# Shaping a nanobody against protein mmf1

A glutamate projected from a helix of protein mmf1, from Dothideomycetes, placing a negative charge amid small alanine and serine side chains. This largely helical surface was the target site for a 121-residue nanobody.

Target sequence: MIEGTVQDRTKQILQNLASVLEAAGSDMSRVIKVNIFLTDMGDFGAMNEVYDTFFTAPKPARTCVAVKSLPLGTDVEIECIASTDSPKL

Starting nanobody: QVQLVESGGGLVQAGGSLRLSCTASGYTDGITRMAWYRQAPGKERELVAAIYLVGIIKYADSVKGRFTISRDNTKNTVSLQMDSLKPEDTAVYYCNAREFSPGRGGYEDFWGQGTQVTVSS

Folding the sequences together gives this model.
């Protein structure tokens, strides 16, 4: 868990996703769905300030919900689904 | 901007070893991957090894088992240990850093000046 603000944790998660997607033959522009889980919906504005800098139009479909708790006591988790550049041979 | 400085190239006999080093400086917060590429005369630049921010490592088939990429605790310095060198490893080796630039819509590549590796038979 990255210490600091929910903004700091959101930034680190999205940078990690950018790295994972690239390593898998994809990238952030190929993201089609994002799921965001917050332990407090009061954090939505702070999370979203960072989130909006990582995606350009057309933005992926998005779900954001509040949950009772997240693993390791974090206040935010983000996952995504993306297409790959794998050729259809 | 990111600036990359390579070091460690040189002349070595076949079967020998070299260690390349690359240090990234400037604004490095957005780096998602660092890598080594090489270019032999008359050939296209090719990926040799990459290390991703999340710790994933990839190697070209031609160097697997002989080359090892690693990075320091700050993640600003990446090294390539090259063992069991062959004449066909002769090339200019380039350090590469890739950034994801929030707000600019994409990934951007930065390159070092290159360092010559020559493997004599």
């Amino acid at each position: 868990m990255i210490e600091g603000t929910v903004q700091d944790r959101t930034k680190q998660i999205l940078q990690n996703l950018a790295s994972v997607l690239e390593a898998a033959g994809s990238d952030m522009s190929r993201v089609i769905k994002v799921n965001i889980f917050l332990t407090d919906m009061g954090d939505f504005g702070a999370m979203n300030e960072v989130y909006d800098t990582f995606f350009t139009a057309p933005k992926p479909a998005r779900t954001c919900v509040a949950v009772k708790s997240l693993p390791l006591g974090t206040d935010v988790e983000i996952e995504c689904i993306a297409s790959t550049d794998s050729p259809k041979l | 901007q990111v600036q990359l400085v390579e070091s460690g190239g040189g002349l070595v006999q076949a079967g020998g070893s070299l260690r390349l080093s690359c240090t990234a400086s400037g604004y490095t917060d957005g780096i998602t991957r660092m890598a080594w590429y090489r270019q032999a005369p008359g050939k296209e630049r090719e990926l040799v090894a990459a290390i991703y921010l999340v710790g994933i490592i990839k190697y070209a088939d031609s160097v697997k088992g002989r080359f090892t990429i690693s990075r320091d605790n700050t993640k600003n310095t990446v090294s390539l240990q090259m063992d069991s060198l062959k004449p066909e490893d002769t090339a200019v080796y380039y350090c590469n850093a890739r950034e994801f630039s929030p707000g600019r819509g994409g990934y951007e590549d930065f390159w070092g000046q290159g360092t010559q590796v020559t493997v004599s038979s």

All structures and binding outcomes were computed with a model rather than measured. Residues are numbered sequentially along each chain, not by an antibody scheme.

The glutamate, target Glu22, initially formed salt bridges with nanobody Arg33 in the first binding loop (CDR1) and Arg98 in the third (CDR3). CDR2 lay along the same helix, from target Gln15 to Ala23. Each mutant was built on and compared with the best design so far, called the reference. All mutations were in the nanobody.

## Tyrosine 52 to phenylalanine, leucine 53 to glycine

This mutant scored below the starting design. In CDR2, Tyr52 had rested against target Glu22 and Ala23, while Leu53 covered target Gln15 and Ser19 and hydrogen-bonded to the serine through its backbone. The mutant could not be placed reliably, but losing the leucine side chain plausibly left a gap and loosened the loop.

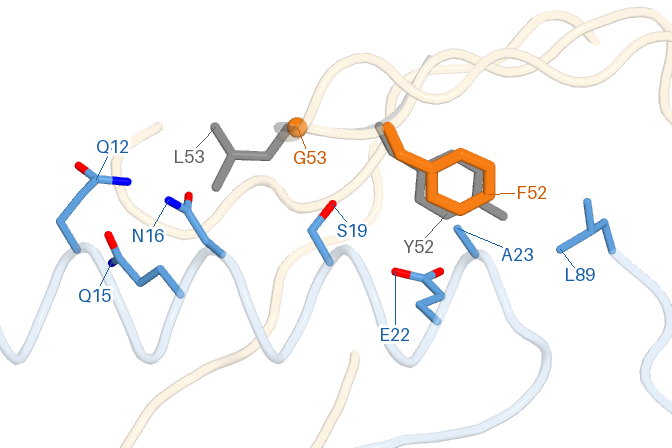
Tyrosine 52 to phenylalanine and leucine 53 to glycine near target Gln15, Ser19, Glu22 and Ala23, with old side chains gray, new ones orange and target residues blue. Dashes in these pictures mark polar contacts in a single prediction; the description keeps to bonds found in a majority of the models.

## Glycine 30 to serine, arginine 33 to histidine, tyrosine 107 to isoleucine

The modelled interaction got much weaker. Gly30 had only grazed target Gln15, but Arg33 had paired with target Glu22, and Tyr107 in CDR3 had hydrogen-bonded to the backbone of target Ala18 and Met28. A mostly neutral histidine and a nonpolar isoleucine would struggle to replace those bonds, although no dependable pose confirmed this.

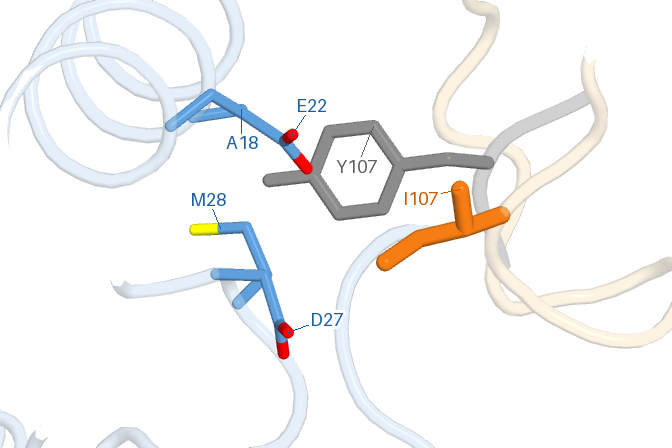
Tyrosine 107 to isoleucine beside target Ala18, Glu22, Asp27 and Met28.

## Isoleucine 56 to leucine, tyrosine 107 to lysine

These mutations were predicted to diminish binding. Ile56 in CDR2 had touched target Ala23, and the Tyr107 ring had lain against target Glu22 and Asp27. Lysine might seem suited to those acidic neighbours, but the mutant's placement was too uncertain to show any pairing.

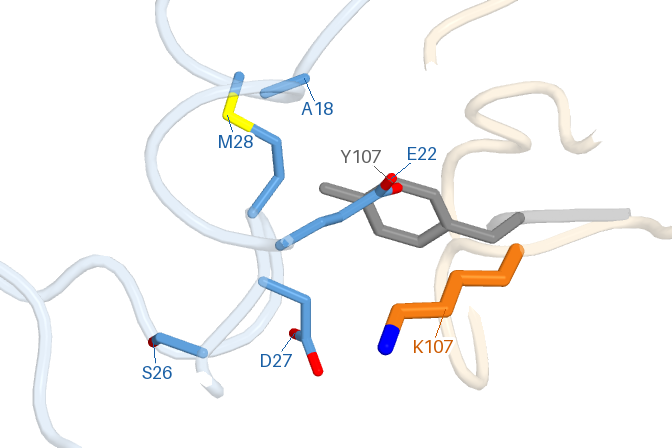
Tyrosine 107 to lysine near target Glu22, Asp27 and Met28.

## Arginine 33 to asparagine, tyrosine 52 to asparagine, leucine 53 to tyrosine

This mutant scored far below the reference and had no trustworthy pose. It removed a positive partner of target Glu22, shrank the side chain over target Ala23 and put a bulky ring where leucine had met target Ser19. Any of these could have spoiled the fit.

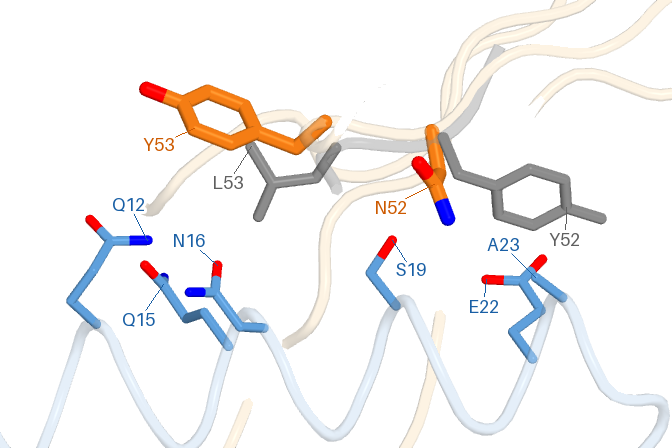
Leucine 53 to tyrosine and tyrosine 52 to asparagine, laid onto the earlier design's pose, near target Gln15, Ser19, Glu22 and Ala23.

## Tyrosine 52 to methionine, arginine 98 to glutamate, proline 102 to valine

Predicted binding fell sharply. Replacing Arg98 turned a partner of target Glu22 into a like charge, making repulsion a reasonable suspect. However, the Tyr52 ring was also gone, as was the CDR3 proline against target Thr53 and Phe54, and the new arrangement remained unresolved.

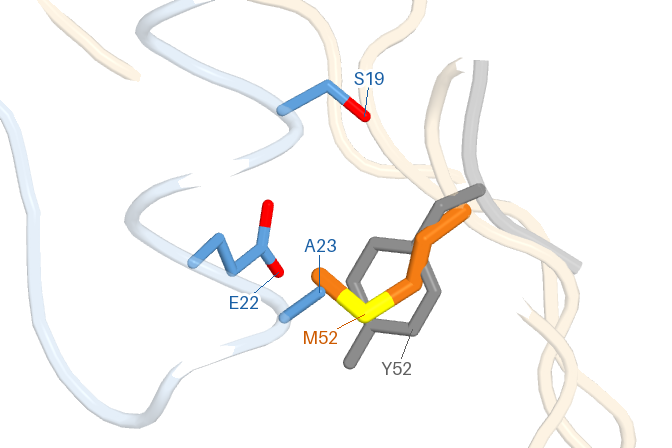
Tyrosine 52 to methionine, laid onto the earlier design's pose, beside target Ser19, Glu22 and Ala23.

## Aspartate 29 to tyrosine, glycine 30 to serine, threonine 32 to aspartate

With these CDR1 mutations, the modelled interaction became far weaker. Asp29 and Gly30 had made only glancing contact, whereas Thr32 had hydrogen-bonded to target Ser19 and Glu22. Aspartate there may have been repelled by the glutamate, though no reliable pose emerged.

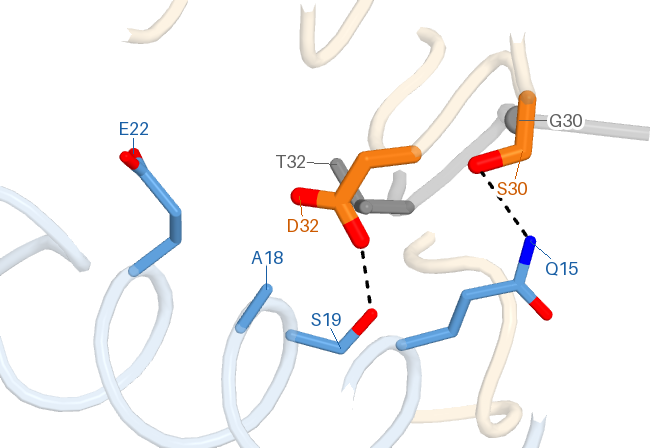
Threonine 32 to aspartate and glycine 30 to serine near target Gln15, Ser19 and Glu22.

## Aspartate 29 to glutamine, tyrosine 107 to histidine

This pair was predicted to bind more weakly. Glutamine removed a negative charge near target Lys11, and histidine offered less reach than tyrosine toward the backbone of target Ala18 and Met28. With the pose uncertain, neither could be singled out.

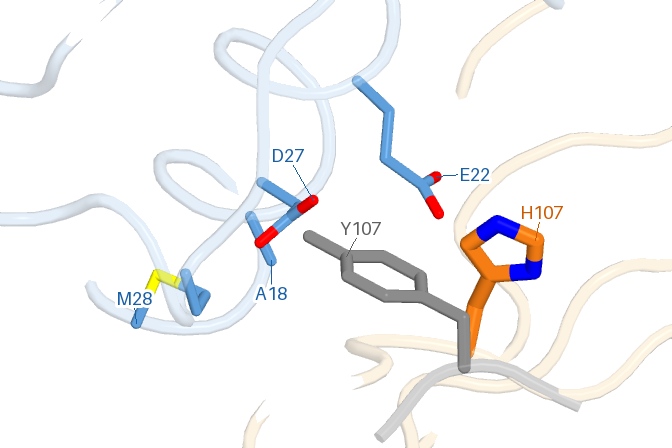
Tyrosine 107 to histidine beside target Ala18, Glu22, Asp27 and Met28.

## Threonine 32 to glutamine, valine 54 to serine, phenylalanine 100 to tyrosine

The mutant scored far below the reference. Val54 in CDR2 had nestled against target Asn16, Ser19 and Val20, and Phe100 in CDR3 against the nonpolar target residues Ala18, Met28 and Phe54. Added polarity may have suited neither spot, and glutamine lengthened the side chain beside target Ser19. The model found no convincing placement.

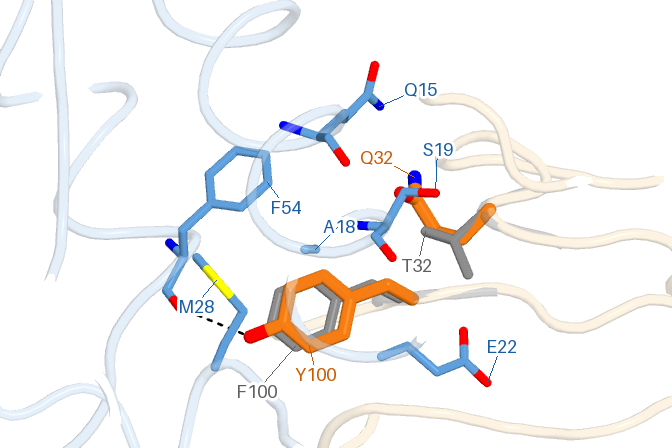
Threonine 32 to glutamine and phenylalanine 100 to tyrosine near target Ala18, Ser19, Glu22, Met28 and Phe54.

## Leucine 53 to isoleucine, tyrosine 107 to leucine

Predicted binding was about unchanged, so the starting design remained the reference. Ile53 still touched target Ser19 but lost the backbone bond to it and the contact with target Gln15. Leu107 retained only packing against target Glu22, and Gly103 lost its backbone bond to target Thr53. The contacts did not explain why these losses cost so little.

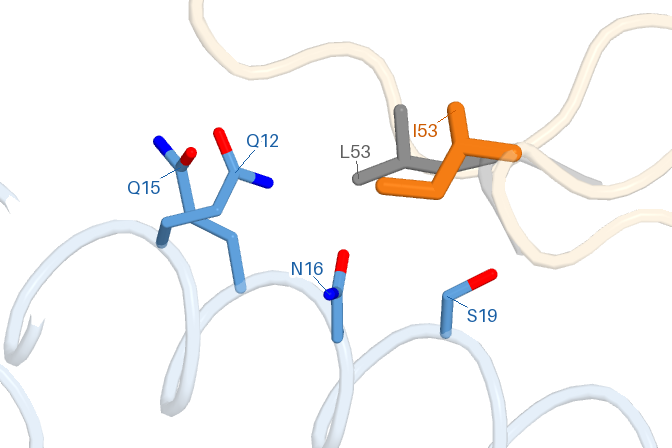
Leucine 53 to isoleucine near target Gln15, Asn16 and Ser19.

## Threonine 32 to isoleucine, glycine 106 to arginine

This pair was predicted to boost binding and became the reference. Ile32 gave up threonine's hydrogen bond to target Glu22, kept the backbone bond to target Ser19, and packed against target Ala18, Ser19 and Glu22. Phe100 gained a backbone bond to target Gln15, while Arg33 and Arg98 stopped packing against the glutamate.

A larger nonpolar side chain plausibly covered the helix better. Arg106 in CDR3 made no lasting target contact, although an indirect contribution could not be excluded.

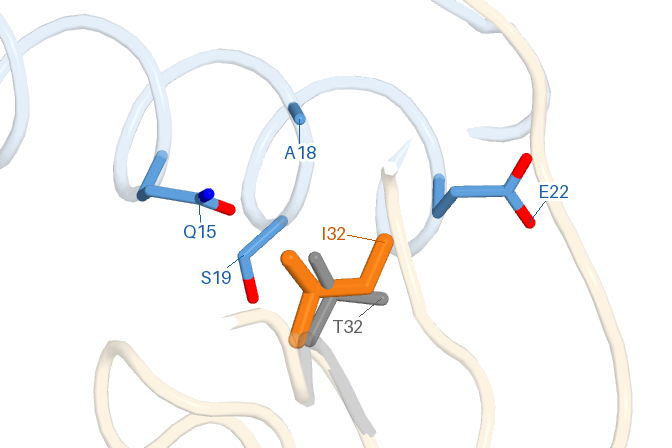
Threonine 32 to isoleucine beside target Ala18, Ser19 and Glu22.

## Arginine 98 to lysine, tyrosine 107 to histidine

The mutant scored level with the reference and was not retained. Lys98 preserved the salt bridge to target Glu22 and packed against it, suggesting that either positive side chain could serve. His107 lost tyrosine's hydrogen bonds and touched only target Asp27, while Asp29 lost a salt bridge that it made with target Lys11 in the reference.

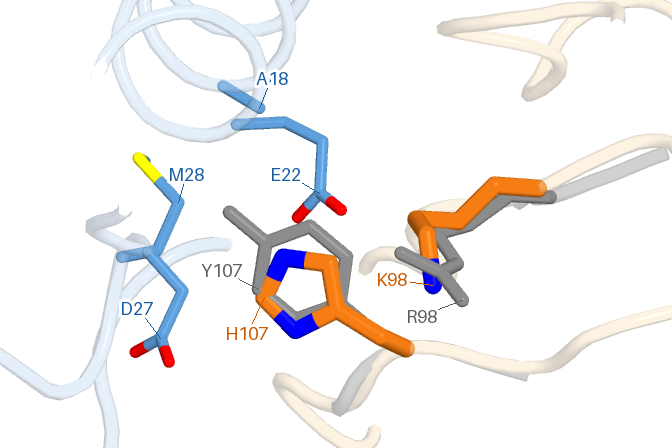
Tyrosine 107 to histidine and arginine 98 to lysine near target Ala18, Glu22, Asp27 and Met28.

## Serine 101 to isoleucine, proline 102 to leucine, arginine 104 to threonine

The modelled interaction got stronger, and all three CDR3 mutations were carried forward. Leu102 reached target Thr53 and Phe54, where the reference's proline met only Phe54. Position 101 still had no persistent contact, and position 104 still just brushed target Thr56.

Elsewhere, Asp29 gained a backbone bond to target Gln15 as Phe100 lost its own, Arg98 packed against target Glu22 again, and Ile32 left target Ala18. The benefit may have come from a small overall shift.

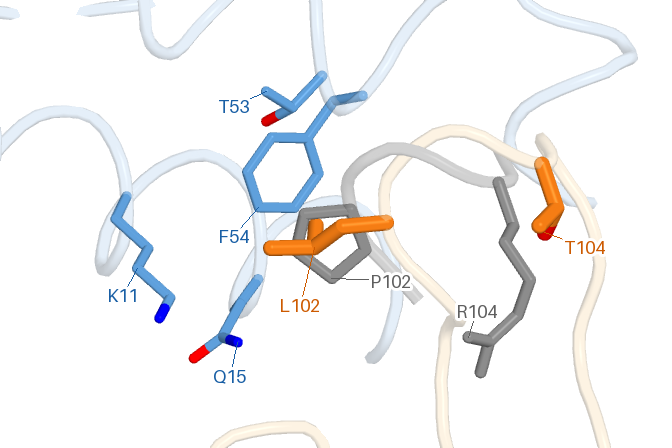
Proline 102 to leucine and arginine 104 to threonine near target Lys11, Thr53 and Phe54.

## Valine 54 to isoleucine, tyrosine 107 to threonine

Predicted binding held roughly steady, leaving the reference in place. Ile54 met target Asn16, Ser19 and Val20 just as valine had, while Thr107 shed nearly all of tyrosine's contacts. Ile32 regained target Ala18, but Phe100 lost it, and Arg98 no longer packed against target Glu22. The tyrosine seemed less important than its contacts implied.

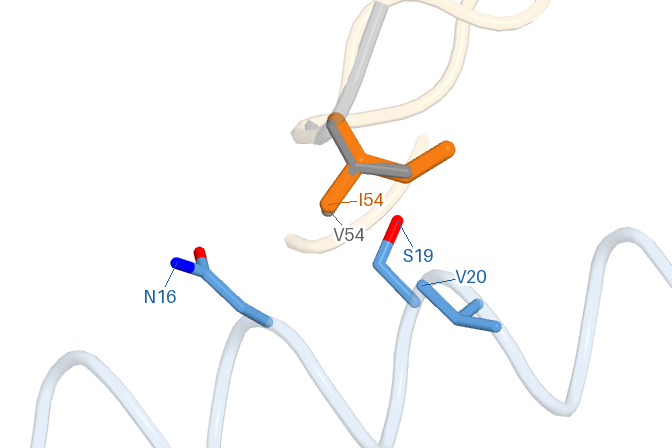
Valine 54 to isoleucine beside target Asn16, Ser19 and Val20.

## Glycine 30 to phenylalanine, leucine 53 to valine

This mutant was predicted to bind much more weakly. Phe30 gained packing against target Lys11 and Phe54, and Ile32 against target Ala18. However, the shorter Val53 scarcely reached target Ser19, losing the backbone bond and the contact with target Gln15, and Tyr107 lost its bond to target Met28. Either poorer coverage of the helix or replacing a flexible glycine may have outweighed the gains.

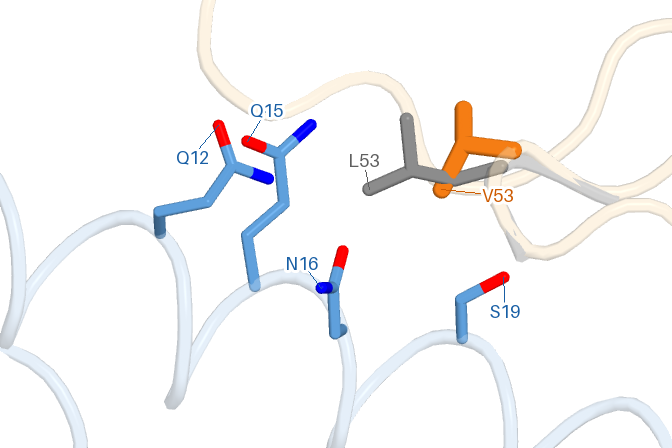
Leucine 53 to valine near target Gln15, Asn16 and Ser19.

## Leucine 102 to proline, tyrosine 107 to alanine

This mutant scored above the reference and replaced it. The restored Pro102 only skimmed target Thr53, giving up leucine's packing there and on target Phe54. Ala107 lost tyrosine's hydrogen bonds and packing, merely grazing target Glu22, while Ile32 regained target Ala18.

So much lost contact did not readily explain an improvement. Proline may have stiffened CDR3, or alanine may have left room for Ile32, but the effects were not separated.

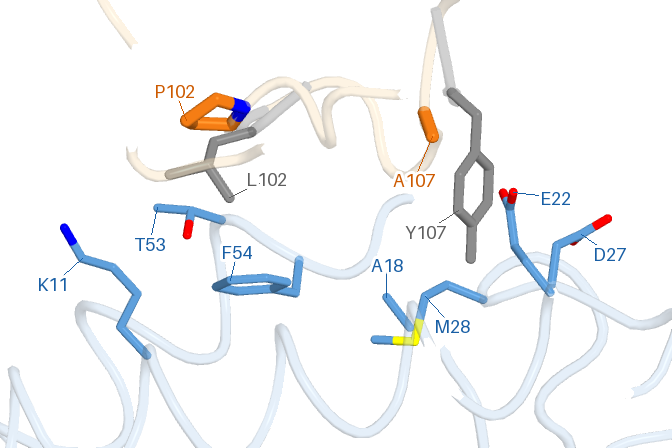
Tyrosine 107 to alanine and leucine 102 to proline near target Ala18, Glu22, Met28, Thr53 and Phe54.

## Aspartate 29 to glycine, arginine 98 to threonine, proline 102 to phenylalanine

These mutations were predicted to diminish binding greatly. Gly29 lost the salt bridge to target Lys11 and the backbone bond to target Gln15, and Thr98 could not pair with target Glu22. Phe102 added packing against target Lys11 and Phe54, which apparently did not make up for the missing charge pairs.

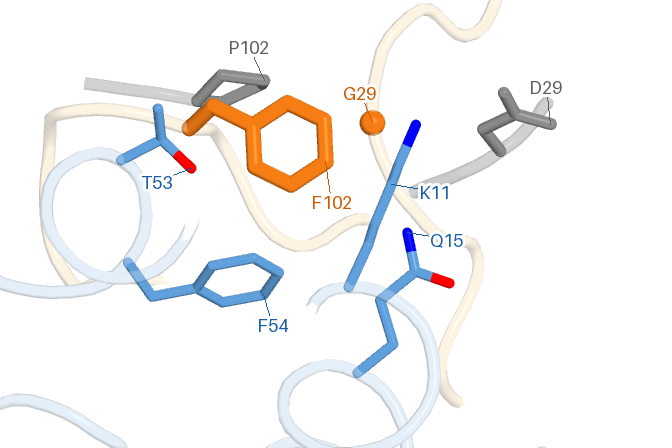
Proline 102 to phenylalanine and aspartate 29 to glycine near target Lys11, Gln15, Thr53 and Phe54.

## Tyrosine 52 to phenylalanine, valine 54 to serine, lysine 58 to leucine

The modelled interaction weakened greatly with these CDR2 mutations. Phe52 kept tyrosine's contacts, so the others were likelier causes. Ser54 gained a backbone bond to target Ser19 but lost valine's packing. Leu58 fell out of contact, whereas lysine had lain against target Ala23 and hydrogen-bonded to its backbone, which a leucine side chain cannot do.

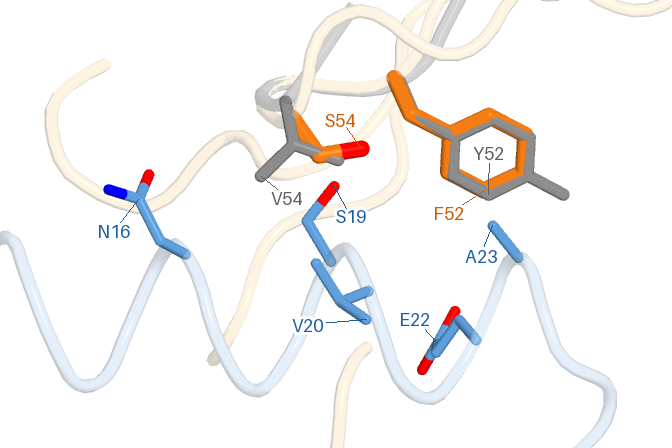
Tyrosine 52 to phenylalanine and valine 54 to serine near target Asn16, Ser19, Val20, Glu22 and Ala23.

## Aspartate 29 to glutamine, lysine 58 to tyrosine

The mutant scored below the reference. Gln29 kept the backbone bond to target Gln15 but reduced the salt bridge with target Lys11 to a hydrogen bond, and nanobody Tyr27 also bonded to that lysine. Tyr58 lost hold of target Ala23. Neutral side chains appeared to be poor substitutes at one or both positions.

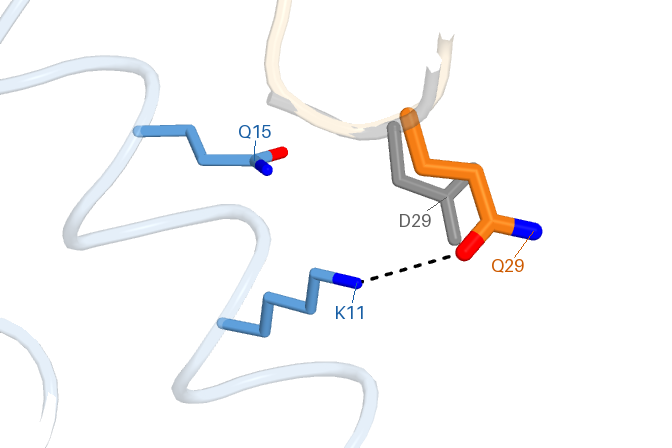
Aspartate 29 to glutamine beside target Lys11 and Gln15.

## The resulting design and the target's preferences

The best design carried threonine 32 to isoleucine, serine 101 to isoleucine, arginine 104 to threonine, glycine 106 to arginine and tyrosine 107 to alanine, with the original proline back at 102. It was predicted to bind far more tightly than the start, with moderate confidence in its modelled interface.

Final nanobody: QVQLVESGGGLVQAGGSLRLSCTASGYTDGIIRMAWYRQAPGKERELVAAIYLVGIIKYADSVKGRFTISRDNTKNTVSLQMDSLKPEDTAVYYCNAREFIPGTGRAEDFWGQGTQVTVSS

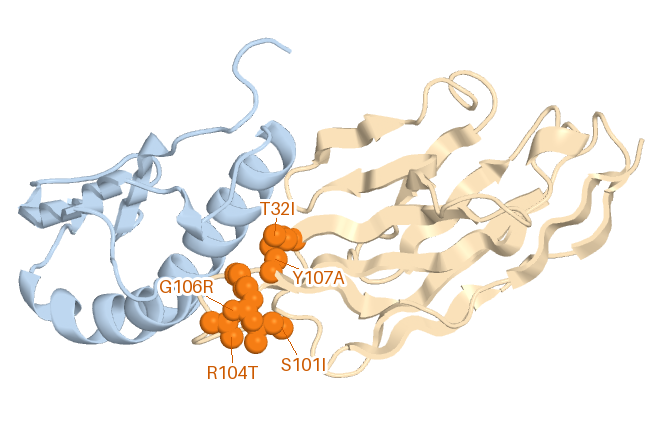
The whole final complex, with the target pale blue, the nanobody pale orange and side chains that differ from the start as orange spheres.

Because mutations always came in groups, the lessons for individual positions were inferences. The predictions favored close, largely nonpolar coverage of the target helix: nanobody Ile32 over target Ala18 and Ser19, an aromatic ring at 52 and Ile56 by target Ala23, leucine or isoleucine at 53, and valine or isoleucine at 54. Nanobody Phe100 covered target Ala18, Met28 and Phe54, while Gly103 bonded to the backbone of target Thr53.

Around this core, they favored arginine or lysine at nanobody position 98 for target Glu22, aspartate at 29 for target Lys11, and lysine at 58 for the backbone of target Ala23. Position 107 needed no large side chain. The changes to avoid, by these predictions, were acidic residues facing target Glu22, removal of those charged partners, and smaller or more polar side chains at nanobody positions 53 and 54.